Researcher: The target is bacterial 5'-methylthioadenosine/adenosylhomocysteine nucleosidase. Where does our 72-residue minibinder sit on it?

Modeller: Its third strand pairs with a target strand, and its helix lies against a neighbouring target helix. Every structure and effect we discuss is predicted, with no measurements involved.

Researcher: The target sequence is: VNIILSAIGADTVIREFKAESIIFTGVAGAVDNKLNIADMVVSKDLVQHDVDLTAFGRPMGLIPGSESIEFKADKNLIDIAYESAVKVLGKDKVKIGRIATGDQFIADKDKVEMIGKVFGASAVEMEGGAVAQVAHLYNIPFVVLRAVSDKADGSAKITYEDFVIIAANNSANIVKEMLKKIK

The starting binder, our first reference, is: MVLVGIFYKRTDGSQEFDPRVLIPPDPERGLDLDLAADTVRNLLAEAIRRGKADPDISAGVLILVRSPDPNQ

Co-folded model of the target and the binder:
Amino acid sequence: VNIILSAIGADTVIREFKAESIIFTGVAGAVDNKLNIADMVVSKDLVQHDVDLTAFGRPMGLIPGSESIEFKADKNLIDIAYESAVKVLGKDKVKIGRIATGDQFIADKDKVEMIGKVFGASAVEMEGGAVAQVAHLYNIPFVVLRAVSDKADGSAKITYEDFVIIAANNSANIVKEMLKKIK
Amino acid sequence: MVLVGIFYKRTDGSQEFDPRVLIPPDPERGLDLDLAADTVRNLLAEAIRRGKADPDISAGVLILVRSPDPNQ
């Protein structure tokens, strides 16, 4: 899926279904080398790493019309998501961090390193930034949760089938805890 | 009270999004958290599993939260 289709999804839930806040869960590649497979990243904010208007003197990642490079997640939803994730996984498996989004599947270690250095991102994926941008335009609180699906350094070895089961269970249990706390 | 809807993209060649909206909470029992969790689990597992083989498939679940509609 890409940025445009994710933006359409976010617009639909806001306009048609009258969302008052949004939780977006999925998977991401690790950028922070301390992250392990199945760790959970709770979005501090999101950036789009492939927006480049530097030819016009703009900073990397600054979207036209935006006052900042990042789209900040909602502080209250971050706190709820972090507390819920820690309850489900333990503190060692949860990080609050920046998520970088782009219309590229990032598999090259040099590109991963560049995204980490330029943007300070913890994780990279292809959808979260589009959701964040649309939520920002509608002034809708949001938070993004991403289970780490791959690492650059090839650490702990689990099968993809085991990853699917673990990530889906962890994400569902975290959302369940979050829904208890959202009032 | 919280209304939860779950949204993901269809992968059958359709470009439509196929959102689900959970029913408003039962006044006595509240929001069915187990149903919400099971729905997220199943949809996310499907998205992750299929997304490995096909980059056109969504790898995420969009969850909306809203208050119940007092007039509906």
């Amino acid at each position: 899926v890409n940025i445009i289709l994710s933006a359409i999804g976010a617009d639909t839930v806001i306009r048609e279904f009258k969302a008052e806040s949004i939780i977006f869960t999925g998977v991401a590649g690790a950028v922070d080398n301390k992250l392990n497979i199945a760790d959970m990243v709770v979005s501090k904010d999101l950036v789009q790493h492939d927006v480049d208007l530097t030819a016009f003197g703009r900073p990397m990642g600054l979207i036209p019309g935006s006052e900042s490079i990042e789209f900040k997640a909602d502080k209250n939803l971050i706190d709820i998501a972090y507390e819920s994730a820690v309850k489900v996984l333990g503190k060692d498996k949860v990080k609050i961090g920046r998520i970088a989004t782009g219309d590229q599947f990032i598999a090259d270690k040099d590109k991963v390193e560049m995204i980490g250095k330029v943007f300070g991102a913890s994780a990279v994926e292809m959808e979260g930034g589009a959701v964040a941008q649309v939520a920002h335009l509608y002034n809708i609180p949001f938070v993004v949760l991403r289970a780490v699906s791959d690492k650059a350094d090839g650490s702990a070895k689990i099968t993809y089938e085991d990853f699917v089961i673990i990530a889906a269970n962890n994400s569902a249990n975290i959302v369940k805890e979050m829904l208890k706390k959202i009032k | 009270m919280v209304l939860v809807g779950i949204f993901y993209k269809r992968t059958d060649g359709s470009q439509e999004f196929d959102p689900r909206v959970l029913i408003p909470p039962d006044p006595e029992r509240g929001l069915d958290l187990d149903l919400a969790a099971d729905t997220v689990r199943n949809l996310l597992a499907e998205a992750i599993r299929r997304g490995k083989a096909d980059p056109d498939i969504s790898a995420g679940v969009l969850i909306l939260v809203r208050s119940p509609d007092p007039n509906q």

Binder Gly60, in the third strand, only grazes target Phe24, Thr25 and Gly26. What's the verdict on glycine 60 to serine?

Modeller: Favourable: predicted binding improves. Ser60 rests against target Phe24, and binder Ser58 gains a hydrogen bond to target Glu127. A small side chain probably fills space and steadies the strand. This becomes the reference.

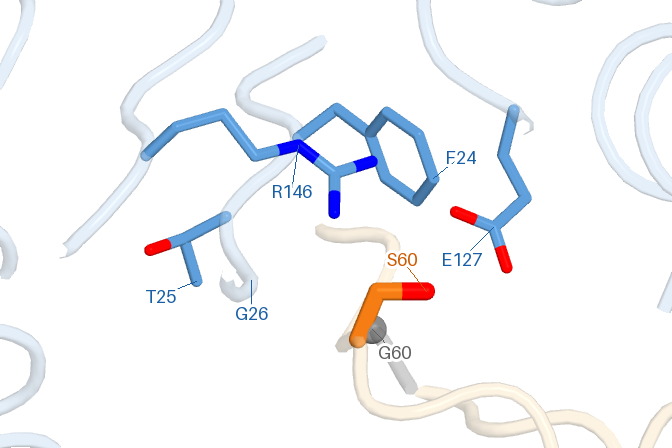
Glycine 60 to serine, old residue gray and new orange, with target Phe24, Glu127 and Arg146 in blue. The close-ups each come from a single predicted structure, whose polar contacts are dashed; the text goes by what most predictions agree on, which may be fewer bonds.

Researcher: Is isoleucine 48 to tyrosine, with isoleucine 57 to valine and leucine 62 to serine, likely to strengthen binding? Helical Ile48 contacts target Val27, Tyr160, Phe163 and Val164. In the third strand, Ile57 brushes target Val1, and Leu62 meets target Gly9, Val13, Phe24 and Val131.

Modeller: No, it probably weakens it greatly. Tyr48 keeps the same partners, Val57 has none, and Ser62 hardly reaches the target. Losing leucine's hydrophobic packing is a plausible cause, though it isn't isolated.

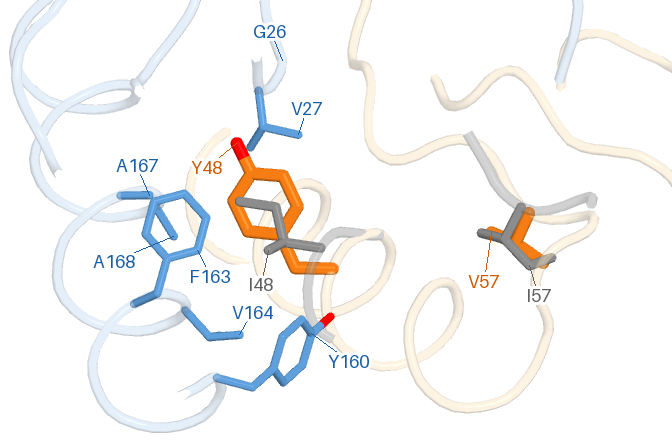
Isoleucine 48 to tyrosine and isoleucine 57 to valine, with target Val27, Tyr160 and Phe163.

Researcher: In the binder helix, Ala36 grazes target Leu179, Ala37 touches target Ala172 and Lys176, and Val40 also touches Ala172. What would you expect from alanine 36 to phenylalanine, alanine 37 to tryptophan and valine 40 to methionine?

Modeller: Expect roughly unchanged binding. Phe36 and Met40 reach target Val175, and Trp37 hydrogen-bonds to target Asn173, while binder Arg41 loses that bond. The extra bulk apparently fits without helping, so the reference stays.

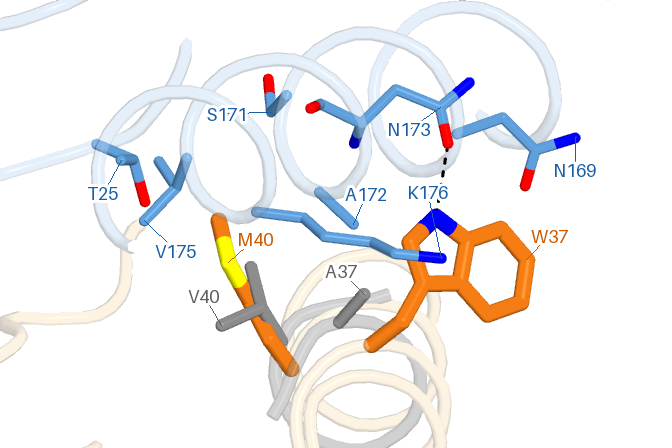
Alanine 37 to tryptophan and valine 40 to methionine, with target Ala172, Asn173 and Val175.

Researcher: What's the verdict on glutamine 15 to aspartate, serine 58 to tryptophan and valine 61 to glutamate? Second-strand Gln15 touches target Leu5, Ser58 contacts target Val1 and Glu127, and Val61 pairs backbones with target Thr25.

Modeller: Unfavourable, with weaker predicted binding. Asp15 and Trp58 make no lasting contact. Glu61 loses the pairing and sits near target Glu127, where like charges may repel.

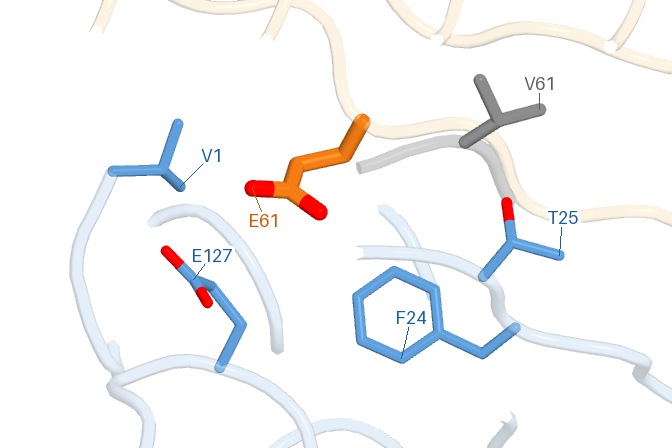
Valine 61 to glutamate, with target Phe24, Thr25 and Glu127.

Researcher: Is valine 61 to isoleucine alone, at that pairing with target Thr25, likely to strengthen binding?

Modeller: No, probably neutral. Ile61 keeps the backbone bond and adds packing against Thr25. Both side chains are beta-branched and likely suit the strand equally. The reference keeps valine.

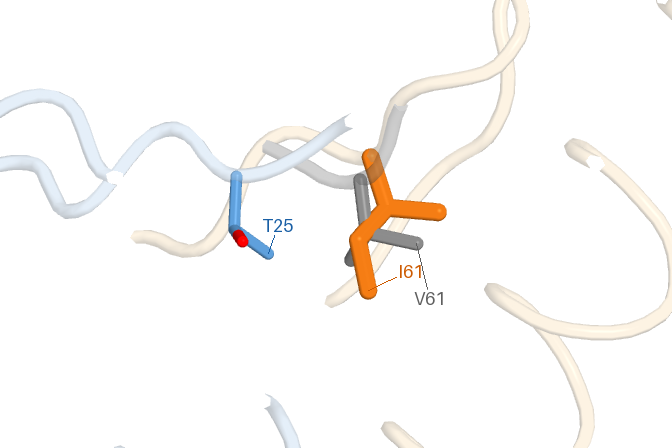
Valine 61 to isoleucine, with target Thr25.

Researcher: Helical Leu33 lies against target Lys176, Leu179 and Lys180, and Ala45 skims target Val164 and Ala168. Third-strand Leu64 meets target Val13, Phe17 and Ala19. What would you expect from leucine 33 to asparagine, alanine 45 to valine and leucine 64 to lysine?

Modeller: Expect much weaker binding. Asn33 nearly loses contact, Val45 touches target Val164, and Lys64 keeps its neighbours, adding a hydrogen bond to target Phe17's backbone. Both leucine sites may prefer nonpolar side chains.

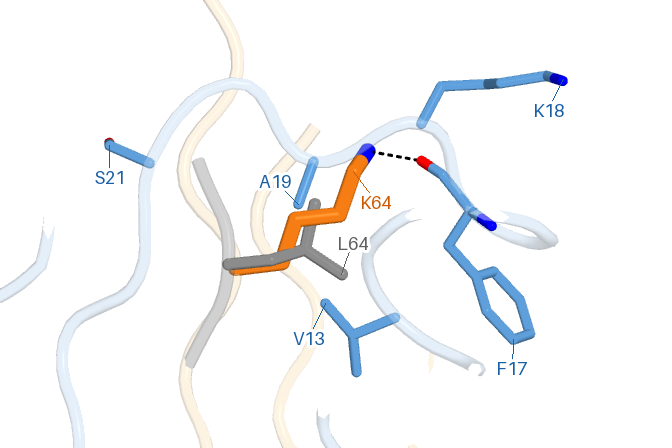
Leucine 64 to lysine, with target Val13, Phe17 and Ala19.

Researcher: What's the verdict on leucine 33 to arginine, aspartate 34 to serine and alanine 37 to proline? All three helix residues contact target Lys176, Asp34 through a salt bridge.

Modeller: Unfavourable, with far weaker predicted binding. None of the replacements holds a target contact. Packing and charge pairing disappear, and proline may also distort the helix.

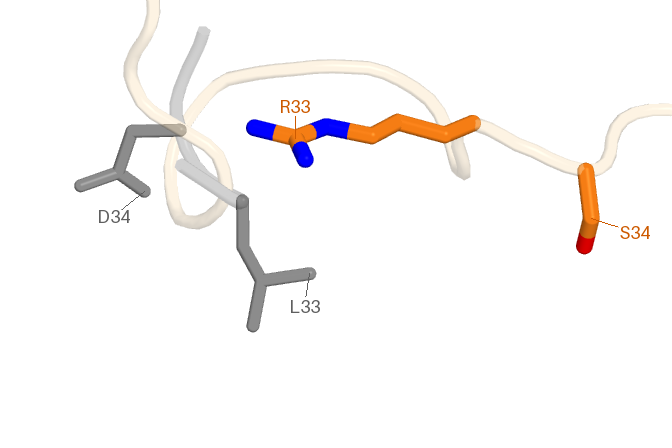
Leucine 33 to arginine and aspartate 34 to serine, old binder overlaid on the new pose, with no target residue near enough to draw.

Researcher: Is lysine 52 to histidine, with isoleucine 63 to valine and serine 67 to lysine, likely to strengthen binding? Helical Lys52 touches target Tyr160, third-strand Ile63 pairs with target Ile23 and touches Val175, and loop Ser67 hydrogen-bonds to target Glu20.

Modeller: Yes, likely by a lot. His52 retains target Tyr160, Val63 keeps target Ile23 but loses Val175, and Lys67 lies against target Glu20 and Lys183. Binder Phe7 gains target Ala10 and Phe24. The sheet may seat better, but no single substitution can be credited. All three enter the reference.

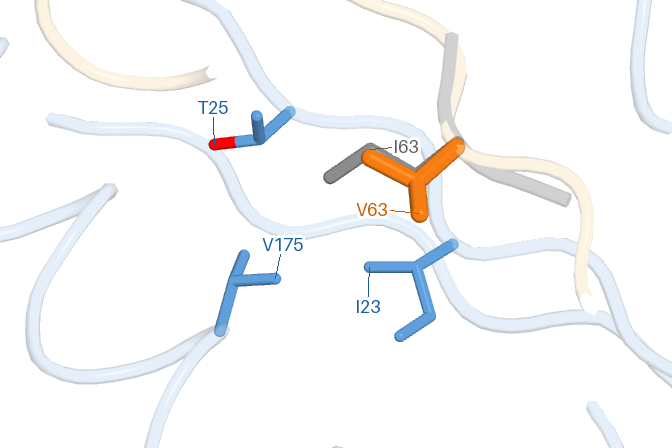
Isoleucine 63 to valine, with target Ile23, Thr25 and Val175.

Researcher: In the first strand, Leu3 touches target Phe17 and Arg10 grazes target Met126. Val40 meets target Ala172 and Val175. What would you expect from leucine 3 to tyrosine, arginine 10 to phenylalanine and valine 40 to leucine?

Modeller: Expect much weaker binding. Leu40 keeps its partners, but neither new aromatic engages, and binder Phe7 loses target Ala10 and Phe24. The first strand probably fits less well.

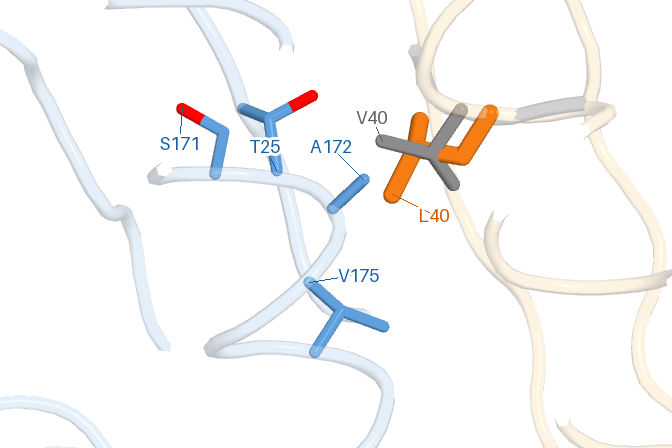
Valine 40 to leucine, with target Ala172 and Val175.

Researcher: Second-strand Asp18 has no stable target contact. What's the verdict on aspartate 18 to glutamine?

Modeller: Neutral. Predicted binding is about the same. Gln18 makes no contact either, so this charge seems unimportant. The reference stands.

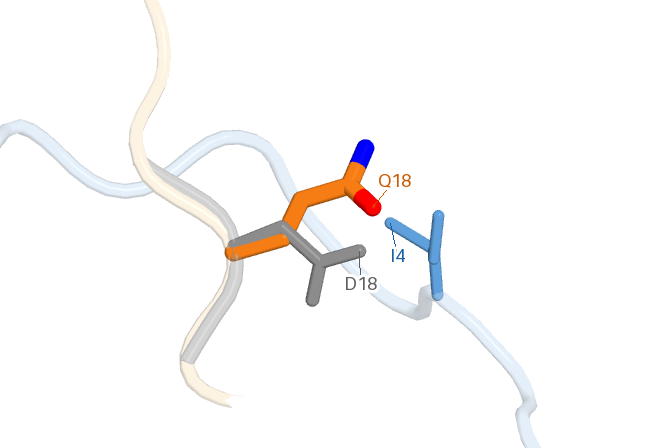
Aspartate 18 to glutamine, with target Ile4.

Researcher: Is glutamine 15 to alanine, with serine 58 to alanine and valine 63 to isoleucine, likely to strengthen binding? Gln15 now touches target Ser6, Ser58 hydrogen-bonds to target Glu127, and Val63 pairs with target Ile23.

Modeller: No, it probably weakens it sharply. Ala15 touches target Leu5, Ala58 loses the hydrogen bond, and Ile63 regains target Val175. Binder Phe7 loses target Ala10, Glu127 and Ala130. Both the missing hydroxyl and the bulkier Ile63 could contribute.

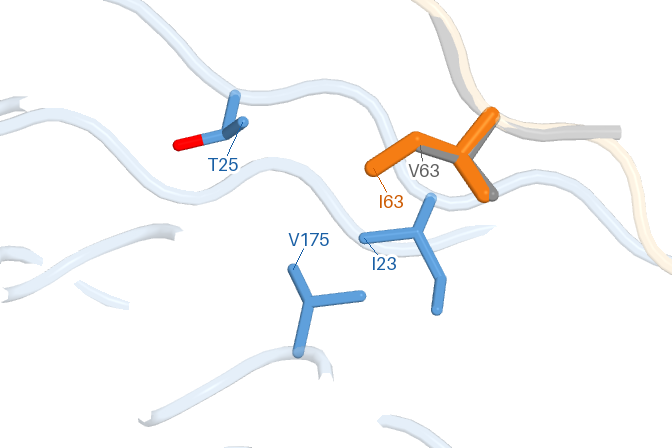
Valine 63 to isoleucine, with target Ile23, Thr25 and Val175.

Researcher: What would you expect from glutamine 15 to serine, valine 61 to phenylalanine and valine 63 to asparagine? Gln15 touches target Ser6, and the valines pair with target Thr25 and Ile23.

Modeller: Expect far weaker binding. All three replacements merely graze the target, both pairings vanish, and the binder shifts. This strand probably needs compact, beta-branched residues here.

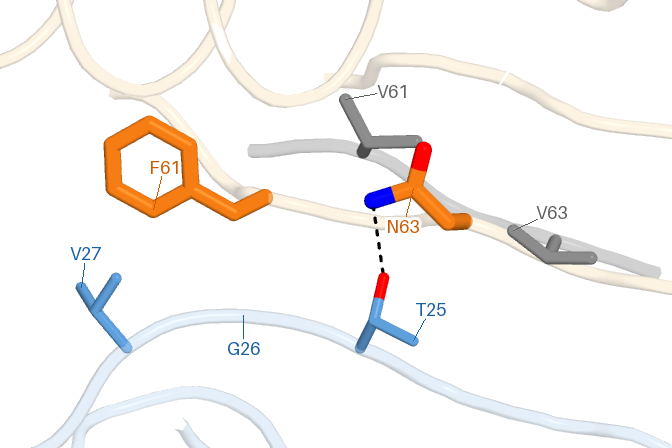
Valine 63 to asparagine and valine 61 to phenylalanine, old binder overlaid on the new pose, with target Thr25, Gly26 and Val27.

Researcher: Ala45 skims target Val164, Ser60 hydrogen-bonds to target Glu127 and Arg146, and third-strand Val65 pairs with target Glu20 and Ser21. What's the verdict on alanine 45 to tryptophan, serine 60 to phenylalanine and valine 65 to leucine?

Modeller: Unfavourable, with much weaker predicted binding. Trp45 meets target Val164, and Leu65 reaches target Ile182. Phe60 trades the hydrogen bonds for packing against target Leu5, Ser6 and Gly9. The binder moves, perhaps because a ring cannot fit serine's small polar site.

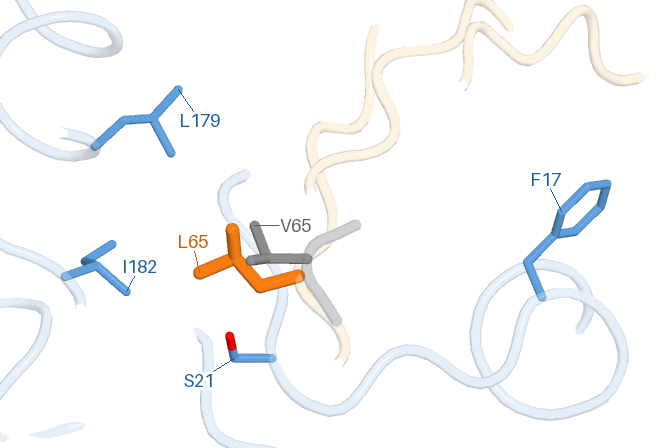
Valine 65 to leucine, with target Ser21 and Ile182.

Researcher: Is lysine 9 to valine, with glutamine 15 to threonine and valine 65 to serine, likely to strengthen binding? First-strand Lys9 forms a salt bridge with target Asp103, Gln15 touches target Ser6, and Val65 rests on target Ser21.

Modeller: No, probably neutral. Val9 touches target Glu127 but loses the bridge, and Thr15 makes only glancing contact. Ser65 keeps its pairing and adds a hydrogen bond to Ser21. Either the bridge is dispensable or the changes offset. The reference stays.

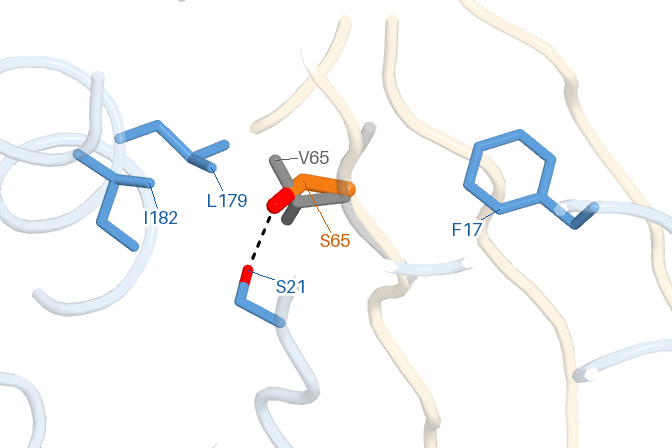
Valine 65 to serine, with target Ser21 and Ile182.

Researcher: First-strand Phe7 nestles among target Ala10, Phe24, Glu127, Ala130 and Val131, and Leu62 shares Phe24 and Val131. Third-strand Arg66 hydrogen-bonds to target Phe17's backbone. What would you expect from phenylalanine 7 to tryptophan, leucine 62 to lysine and arginine 66 to methionine?

Modeller: Expect much weaker binding. Trp7 moves to target Leu5 and Ser6, Lys62 keeps only target Phe24, and Met66 loses the hydrogen bond. The largely hydrophobic patch probably tolerates extra bulk or charge poorly.

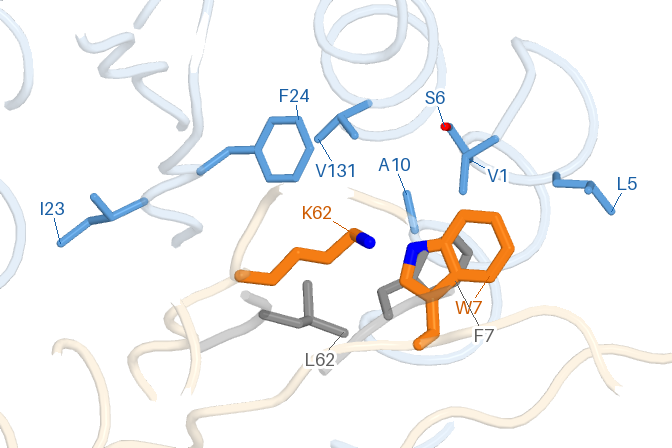
Phenylalanine 7 to tryptophan and leucine 62 to lysine, old binder overlaid on the new pose, with target Leu5, Phe24 and Val131.

Researcher: Second-strand Val21 makes no lasting target contact. What's the verdict on valine 21 to threonine?

Modeller: Unfavourable: predicted binding falls steeply. Thr21 also lacks target contacts, so these don't explain it. Binder Phe7 loses some packing and Lys9 its salt bridge, suggesting an indirect effect on the sheet.

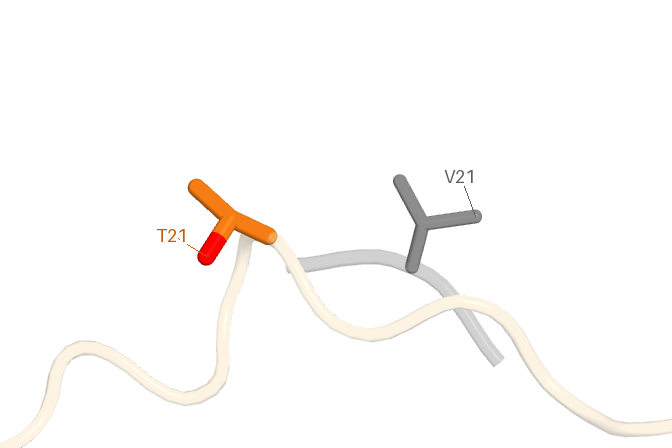
Valine 21 to threonine, old binder overlaid on the new pose, with no target residue near enough to draw.

Researcher: Is glutamine 15 to glycine, with histidine 52 to lysine and lysine 67 to proline, likely to strengthen binding? Gln15 touches target Ser6, His52 touches target Tyr160, and Lys67's backbone hydrogen-bonds to target Glu20.

Modeller: No, it probably weakens it greatly. Gly15 only brushes target Leu5, Lys52 retains target Tyr160, and Pro67, lacking an amide hydrogen, loses the backbone bond. That loss and glycine's flexibility may both matter.

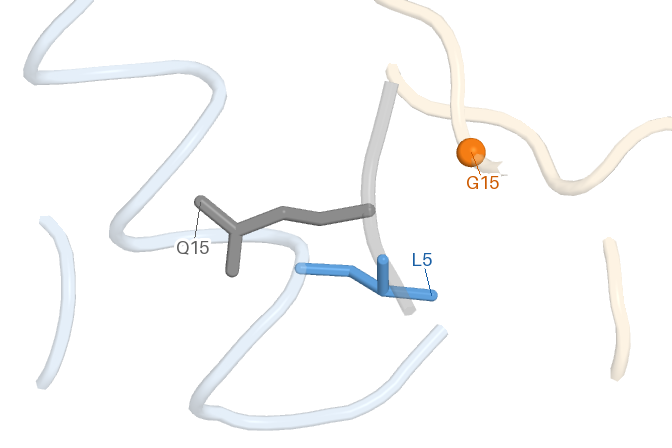
Glutamine 15 to glycine, old binder overlaid on the new pose, with target Leu5.

Researcher: Loop Pro25 and helical Arg50 have no stable target contacts, while Val65 pairs with target Glu20 and Ser21. What would you expect from proline 25 to aspartate, arginine 50 to isoleucine and valine 65 to histidine?

Modeller: Expect stronger binding, probably. His65 keeps the pairing, hydrogen-bonds to target Ser21 and touches target Ile182, combining what serine and leucine each offer there. That may explain the gain, though Asp25 and Ile50, still out of contact, could act indirectly. This mutant becomes the reference.

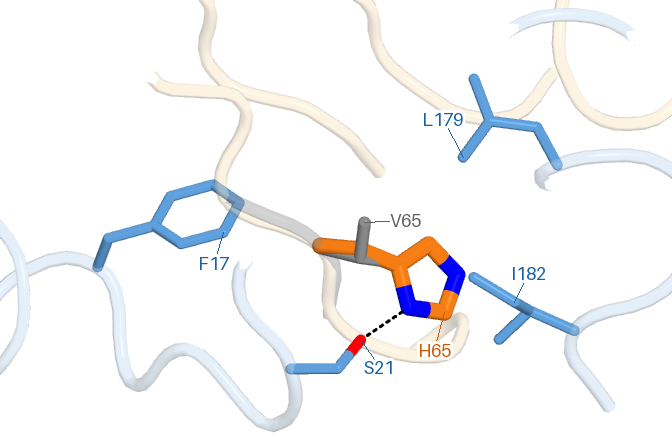
Valine 65 to histidine, with target Ser21 and Ile182.

Researcher: Which design is best overall?

Modeller: That mutant, predicted to bind far better than the start. It carries Asp25, Ile50, His52, Ser60, Val63, His65 and Lys67.

Its sequence is: MVLVGIFYKRTDGSQEFDPRVLIPDDPERGLDLDLAADTVRNLLAEAIRIGHADPDISASVLVLHRKPDPNQ

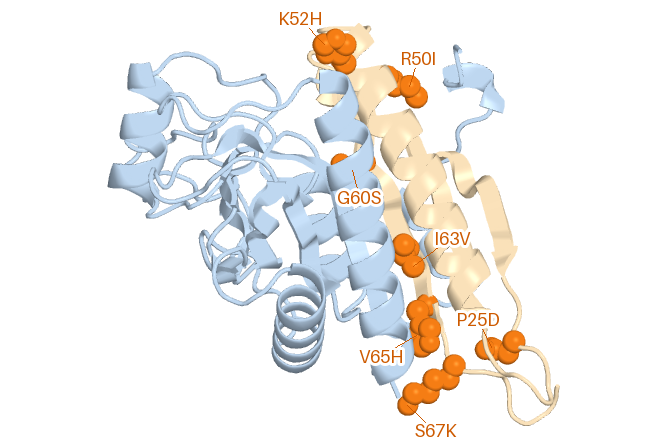
The final complex, target pale blue and binder pale orange, with side chains that differ from the start as orange spheres.

Researcher: What does this target want from a binder?

Modeller: The predictions favour a strand paired along target Glu20 to Thr25, with beta-branched residues at binder positions 61 and 63, probably valine at 63. They favour serines at 58 and 60 beside target Glu127, and a side chain at 65 that can both hydrogen-bond and pack.

Hydrophobic contact comes from binder Phe7 and Leu62 around target Phe24, Leu64 against target Phe17, and Leu33 and Ile48 along the target helix, where binder Asp34 pairs with target Lys176.

They disfavour bulk at binder position 60, negative charge at 61, polar replacements for the interface leucines or Val21, and proline in the helix or at 67. Most of these preferences come from combined substitutions, so they remain inferences.